The target is a CMP/dCMP-type deaminase domain-containing protein.

Target sequence: MDNYRPPTDFYFLRMAYLVSERGTCARRKVGCVFVNKRNHVIATGYNGNPSGFIHCINQPCDGAKSKSGEDLDKCQAIHAEQNALLQCKDVYDIDRVYTTLEPCVHCIKLLLNTSAKQIIFGEKYVHDLARSLWEISGRGYTYINKKVIVDKIN

Starting binder: MLEEVALQIADLARKKMGGDKYDDRLAAHEDDKGKEKIRFYRLKKGDDDDADEKPYDFDEDGSPEVKKLFGDEEDYEELKKLFKLVMKLAKQ

The two are predicted to dock like this:
Amino acid sequence: MDNYRPPTDFYFLRMAYLVSERGTCARRKVGCVFVNKRNHVIATGYNGNPSGFIHCINQPCDGAKSKSGEDLDKCQAIHAEQNALLQCKDVYDIDRVYTTLEPCVHCIKLLLNTSAKQIIFGEKYVHDLARSLWEISGRGYTYINKKVIVDKIN
Amino acid sequence: MLEEVALQIADLARKKMGGDKYDDRLAAHEDDKGKEKIRFYRLKKGDDDDADEKPYDFDEDGSPEVKKLFGDEEDYEELKKLFKLVMKLAKQ
Repeated sequence: MDNYRPPTDFYFLRMAYLVSERGTCARRKVGCVFVNKRNHVIATGYNGNPSGFIHCINQPCDGAKSKSGEDLDKCQAIHAEQNALLQCKDVYDIDRVYTTLEPCVHCIKLLLNTSAKQIIFGEKYVHDLARSLWEISGRGYTYINKKVIVDKIN
Repeated sequence: MLEEVALQIADLARKKMGGDKYDDRLAAHEDDKGKEKIRFYRLKKGDDDDADEKPYDFDEDGSPEVKKLFGDEEDYEELKKLFKLVMKLAKQ
């Protein structure tokens, strides 16, 4: 019998992708998972419009019709990281943040005010200011290239 | 081609670093400055303690810890060649 156990980074990043399947943004589905030092999942979040709004995949908002990075102030969707923060009972228990898409500057600013020590993500999204702000904190920031993963040996 | 090179790296690492005690996994990482590395995840075989072992990182400057485990200069140089190739292919 095969006793496969994934490394924690693979496990939680895959969990973030599972969470993203519930995303309601027509442009892109994003999932986020917060994990503490004991490897407990303490919050999850996916992107979507605020509670009570029409879901973007049912009636796309103006931001969903724009190119990535343009007209971001017109998009009414709540980011996965923001929804995870709203779910999180103690933002000072966060150790690692796993998210499917590289966080924007607004999410980075929020996360800087938490105990998060590392952000791990599976898809790049260029935010020069966001990367610079996180770098100043000295905390971990890691892209895992899904196409270069060896998770089975033999 | 990319998957094949990644598997060659994993096979080489298993022979030199994993042995009978560990199941090794790997993934390509990039930091906030775009510096690329391969992280070797060390997974102790068995059903005892479930915590991950401390990983080894290998980048364009190499790794003294990995070099020590390899011992053989030819195999370590092969690892360096494979690293450069896998990172080149991953960017395409």

All structures and outcomes here are computed rather than measured, with each effect judged by comparing predicted interfaces.

## Round 1

How do Ala28Leu, Glu30Val and Tyr41Phe affect the starting binder?

Predicted binding is greatly reduced. In the binder's first strand, Ala28 pairs with the backbone of target Asn145 and Val148, and Glu30 forms a salt bridge with target Lys124. Second-strand Tyr41 hydrogen-bonds to target Asp9. The variant cannot be placed reliably, so crowding and lost polar bonds are only possible causes.

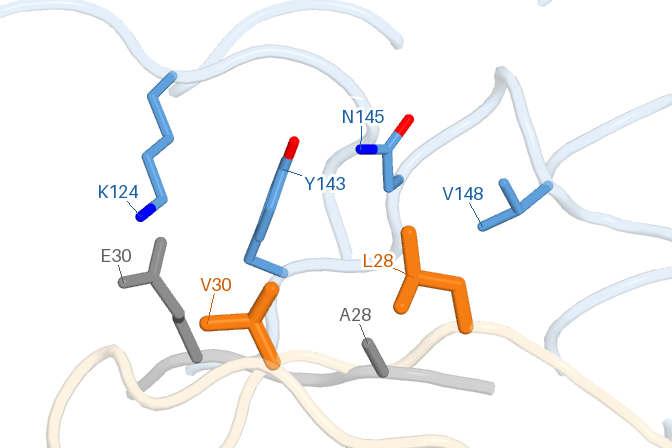
Ala28Leu and Glu30Val near target Lys124, Tyr143, Asn145 and Val148, with old side chains gray, new ones orange and target residues blue. Throughout, dashed lines are the polar contacts of just the one model drawn; only those that persist from model to model count as bonds in the text.

## Round 2

What happens with Asp31Leu and Arg39Glu?

The pair is predicted to be strongly deleterious, so the starting binder remains the current lead. The original strand residues only graze target Tyr141 and Asp9, respectively. Glu39 might repel Asp9, but no dependable complex emerges to support this.

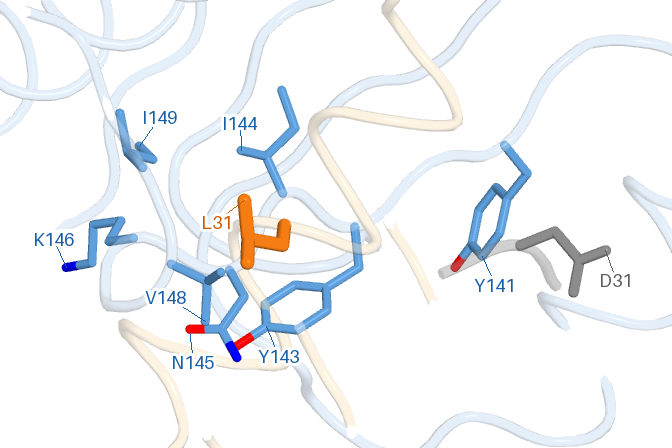
Asp31Leu overlaid on the earlier pose, near target Tyr141 and Tyr143.

## Round 3

Where do His29Ile and Asp47Ser leave the binder?

Predicted binding is improved, and both edits are kept. Ile29 lies against target Thr142 and Ile144 as histidine did, and its branched, nonpolar side chain may suit the strand better. Loop residue Ser47 brushes target Arg5, which loses its salt bridge to binder Asp50. Neither edit can be credited alone.

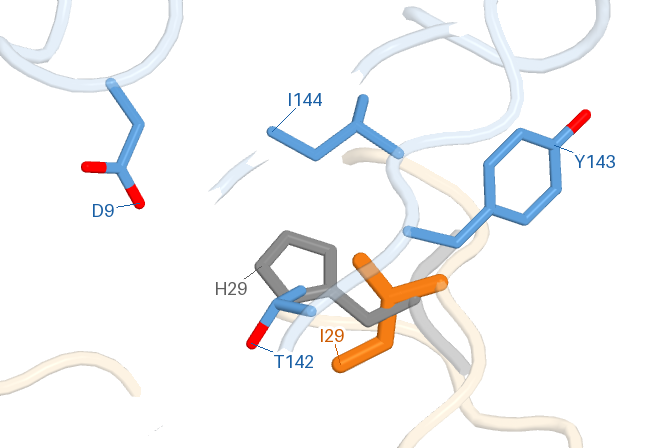
His29Ile beside target Thr142 and Ile144.

## Round 4

What follows from Arg25Tyr, Leu26Ile and Ala27Gly?

This is a much poorer predicted binder, with no reliable placement. In the current lead's first strand, Arg25 pairs with target Asp151, Leu26 with the backbone of target Val150, and Ala27 meets target Phe10 and Ile149. Glycine may loosen this stretch, though its effect is not isolated.

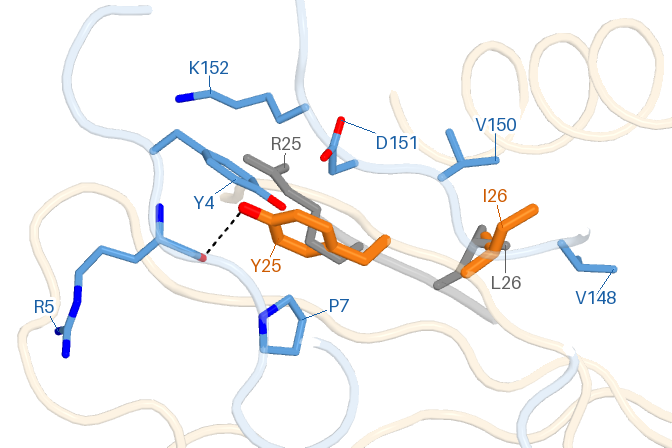
Arg25Tyr and Leu26Ile near target Pro7, Val150 and Asp151.

## Round 5

How do Arg25His and Ile29Ala fare?

They are predicted to be about neutral and are not kept. His25 loses the salt bridge to target Asp151 but still touches it and reaches target Phe10. Ala29 only skims target Thr142 and Ile144. Binder Asp50 regains its bridge to target Arg5, perhaps offsetting these losses.

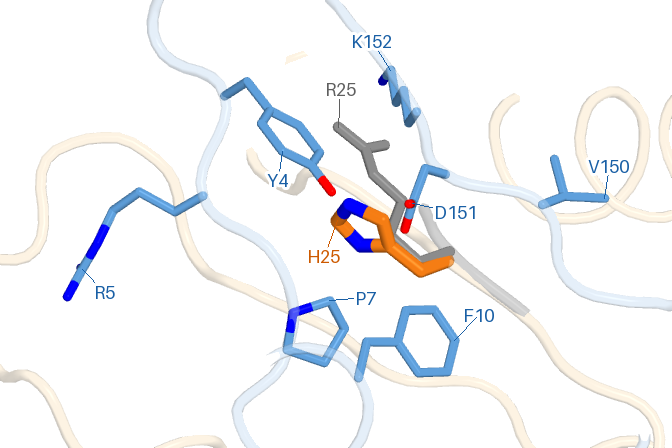
Arg25His near target Pro7, Phe10 and Asp151.

## Round 6

What is the effect of Leu7Tyr and Asp32Ala?

Predicted binding is greatly improved, and this variant becomes the current lead. In the first helix, Tyr7 rests on target Val150, which leucine hardly reached. Loop residue Ala32 keeps contact with target Tyr141 while removing a negative charge beside target Glu135. Fuller packing and relieved repulsion may both contribute.

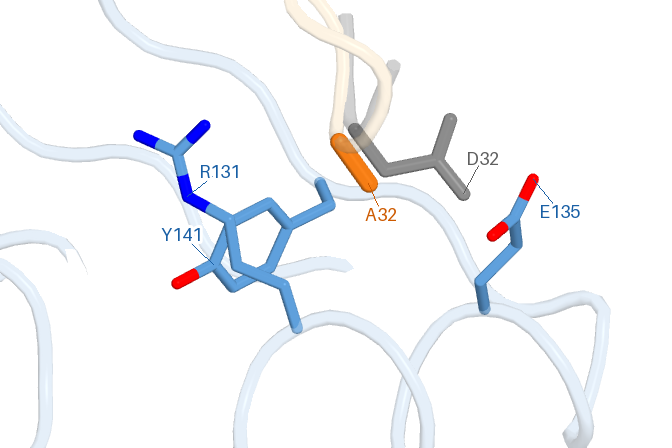
Asp32Ala near target Arg131, Glu135 and Tyr141.

## Round 7

What do Leu2Arg, Ala6Ile and Asp48Glu do?

Together they are predicted to be strongly deleterious. Arg2 loses leucine's contact with target Lys147, and loop residue 48 no longer brushes target Arg5. Ile6 presses on target Val148 and Val150, which lose binder Val86 and Ala10, respectively. Its bulk may prop the first helix away.

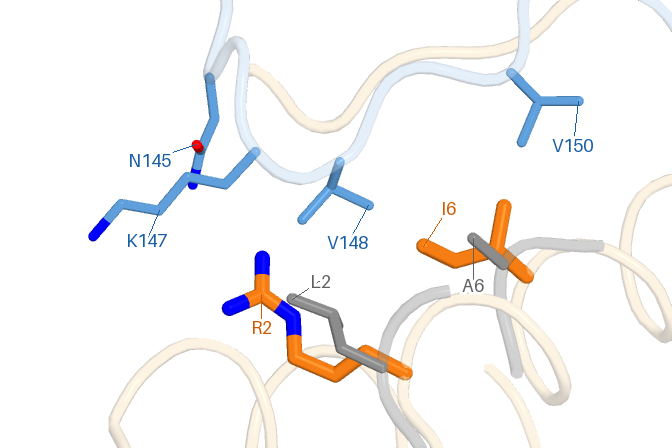
Leu2Arg and Ala6Ile near target Lys147, Val148 and Val150.

## Round 8

How does the binder respond to Tyr7Val and Ala51Gln?

It becomes a poorer predicted binder. Val7 loses contact with target Val150, probably because it is too short. Loop residue Gln51 only grazes target Lys37, Arg38 and Asn39, apparently offering little in return.

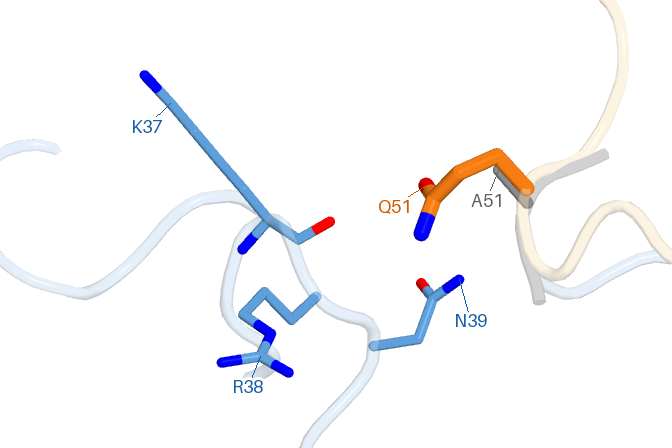
Ala51Gln near target Lys37, Arg38 and Asn39.

## Round 9

What comes of Arg25Tyr, Ala27Gly and Ile29Glu?

Predicted binding is sharply reduced, and the complex is uncertain. The first two edits recur from round 4, casting suspicion on them without separating them. Glycine removes the methyl group facing target Phe10, while Glu29 would bring charge beside nonpolar target Ile144.

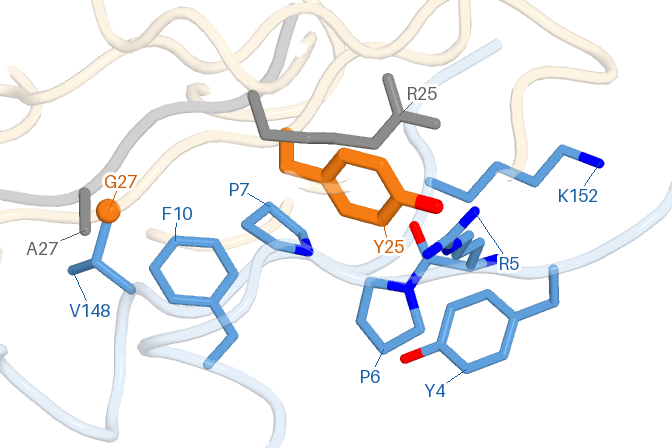
Arg25Tyr and Ala27Gly near target Tyr4, Pro7 and Phe10.

## Round 10

How do Gly34Gln, Tyr41Lys and Gln92Phe fare?

The result is a far poorer predicted binder with no settled position. Binder Gly34 and Gln92 scarcely reach the target, whereas Tyr41 contacts target Pro7, Asp9 and Phe10. Losing its ring and hydroxyl is a plausible cause.

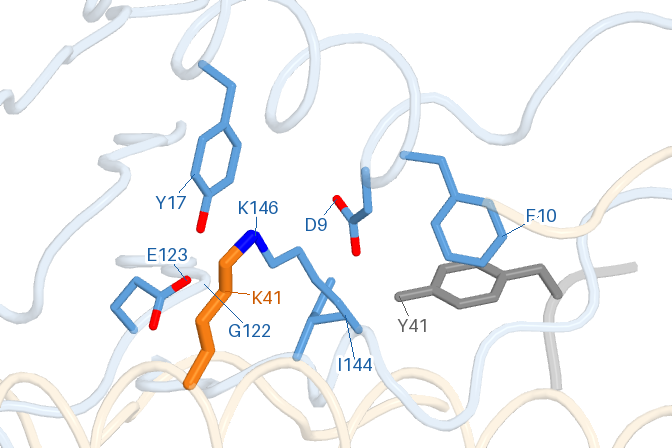
Tyr41Lys overlaid on the earlier pose, near target Asp9 and Phe10.

## Round 11

What happens with Tyr7Leu, Asp24Trp and Asp52Asn?

Predicted binding is essentially unchanged, and the current lead stays. Leu7 only skims target Val150, Trp24 finds no lasting partner, and Asn52 loses the loop's hydrogen bonds to target Thr8. Tolerance of leucine here hints that Asp32Ala mattered more in round 6.

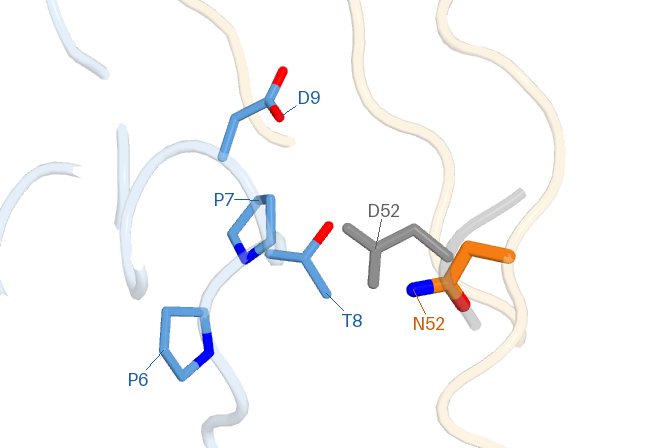
Asp52Asn near target Pro7 and Thr8.

## Round 12

Where do Leu26Val, Glu30Met and Asp48Trp leave the binder?

Predicted binding is much reduced, leaving no trustworthy complex. Met30 cannot form the salt bridge to target Lys124, and the shorter Val26 may fit target Val150 less well. Trp48 adds bulk to a loop that only brushed target Arg5.

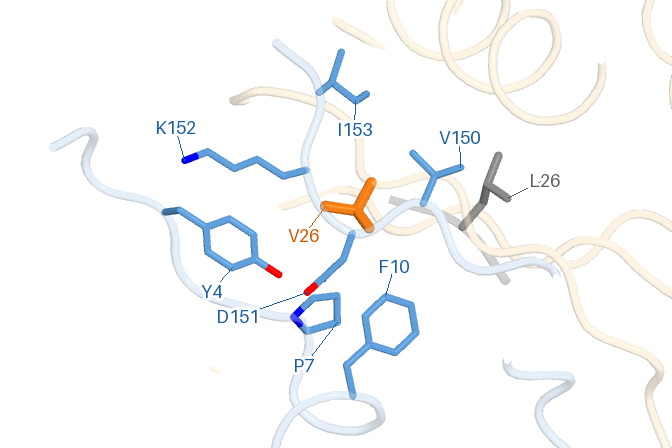
Leu26Val overlaid on the earlier pose, near target Val150.

## Round 13

What is the effect of Ala32Gly and Arg39Val?

These edits are predicted to be highly deleterious. Glycine removes the methyl group against target Tyr141 and may loosen the loop. Valine removes a positive charge near target Asp9. With the variant's placement uncertain, these modest contacts do not fully explain the drop.

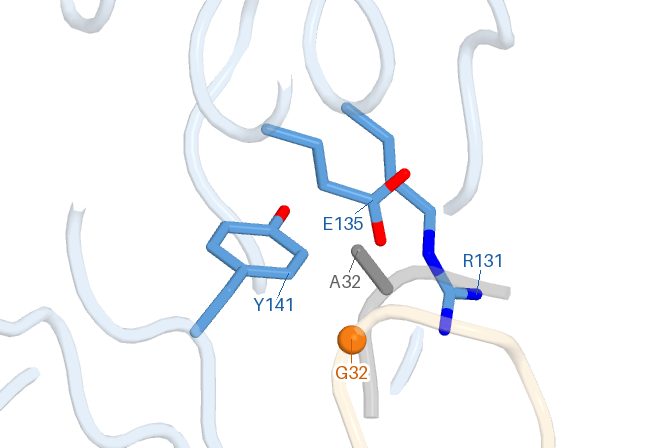
Ala32Gly near target Glu135 and Tyr141.

## Round 14

What do Ala10Leu, Arg25Glu and Ile29Phe do?

They give a much poorer predicted binder that cannot be positioned reliably. Leu10 may crowd target Val150, and Phe29 may crowd target Thr142 and Ile144. Glu25 would put a like charge beside target Asp151.

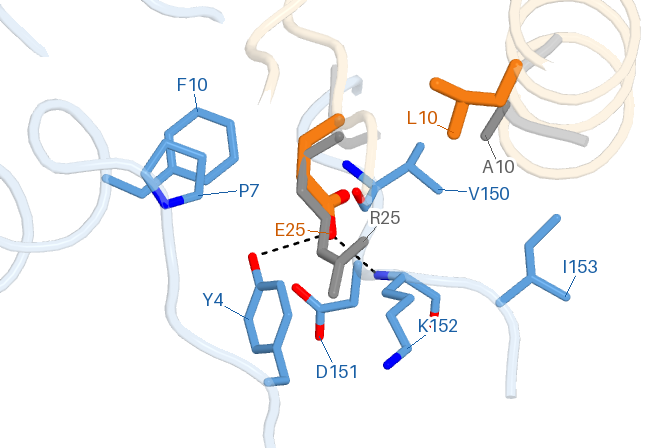
Arg25Glu and Ala10Leu near target Val150 and Asp151.

## Round 15

What follows from Lys33Ser, Arg39Asp and Tyr41Val?

Predicted binding is greatly reduced, with no clear arrangement. The edits remove the lysine paired with target Glu135 and the tyrosine bonded to target Asp9, while adding an acid near Asp9. Any of these could be responsible.

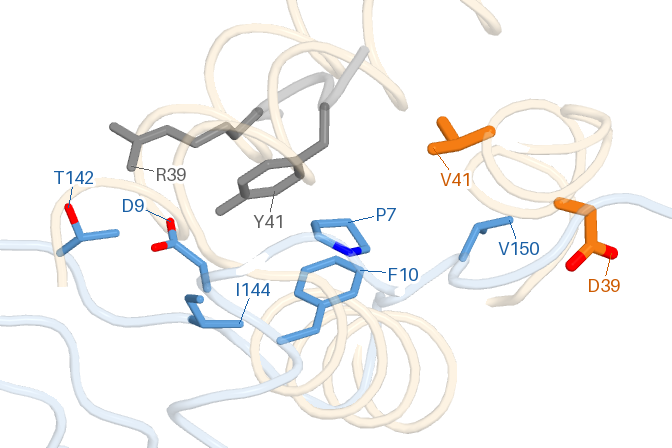
Tyr41Val and Arg39Asp overlaid on the earlier pose, near target Pro7, Asp9 and Phe10.

## Round 16

How does the binder respond to Asp11Lys, Arg14Gln and Asp24Val?

The combination is predicted to be beneficial and is kept. Helix positions 11 and 14 previously had no lasting contacts; now Gln14 rests against target Ile153 and Lys11 grazes it. Val24, like the aspartate before it, only brushes Ile153. Binder Tyr7 trades contact with target Val150 for a hydrogen bond to the backbone of target Asn154. Better coverage of the target's tail may explain the gain.

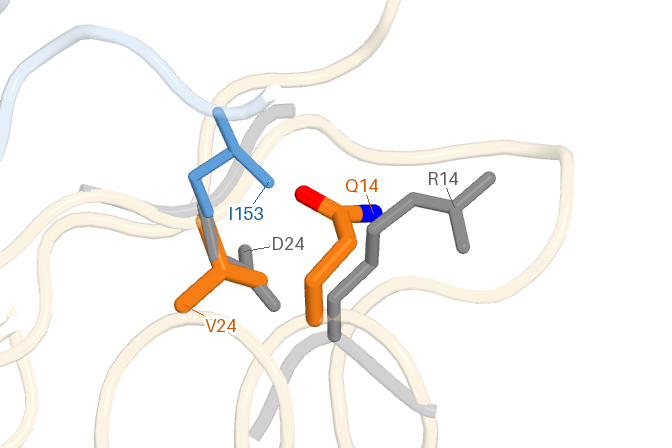
Arg14Gln and Asp24Val near target Ile153.

## What the predictions favor

The best design overall, a far better predicted binder than the start, carries Leu7Tyr, Asp11Lys, Arg14Gln, Asp24Val, His29Ile, Asp32Ala and Asp47Ser.

Its sequence: MLEEVAYQIAKLAQKKMGGDKYDVRLAAIEDAKGKEKIRFYRLKKGSDDDADEKPYDFDEDGSPEVKKLFGDEEDYEELKKLFKLVMKLAKQ

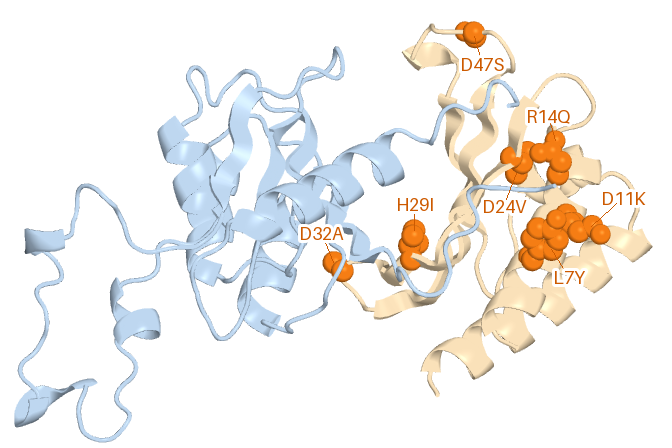
The final complex, with the target pale blue, the binder pale orange and side chains changed from the start as orange spheres.

The predictions favor a binder strand whose Leu26, Ala28 and Glu30 pair with the target backbone between Tyr143 and Val150. Because edits came in groups, side-chain preferences are inferences: small alanines at binder positions 6, 10, 27, 28 and 32, leucine at 2, isoleucine at 29, tyrosine or leucine at 7, and arginine or histidine at 25. Around this core, they favor binder Tyr41 and Arg39 at target Asp9, Glu30 at target Lys124, Lys33 at target Glu135, and Gln14 at target Ile153.

They disfavor added acids facing target Asp9, Glu135 or Asp151, glycine at binder positions 27 or 32, loss of the binder's Tyr41, and bulky replacements for the alanines facing target Val148 and Val150.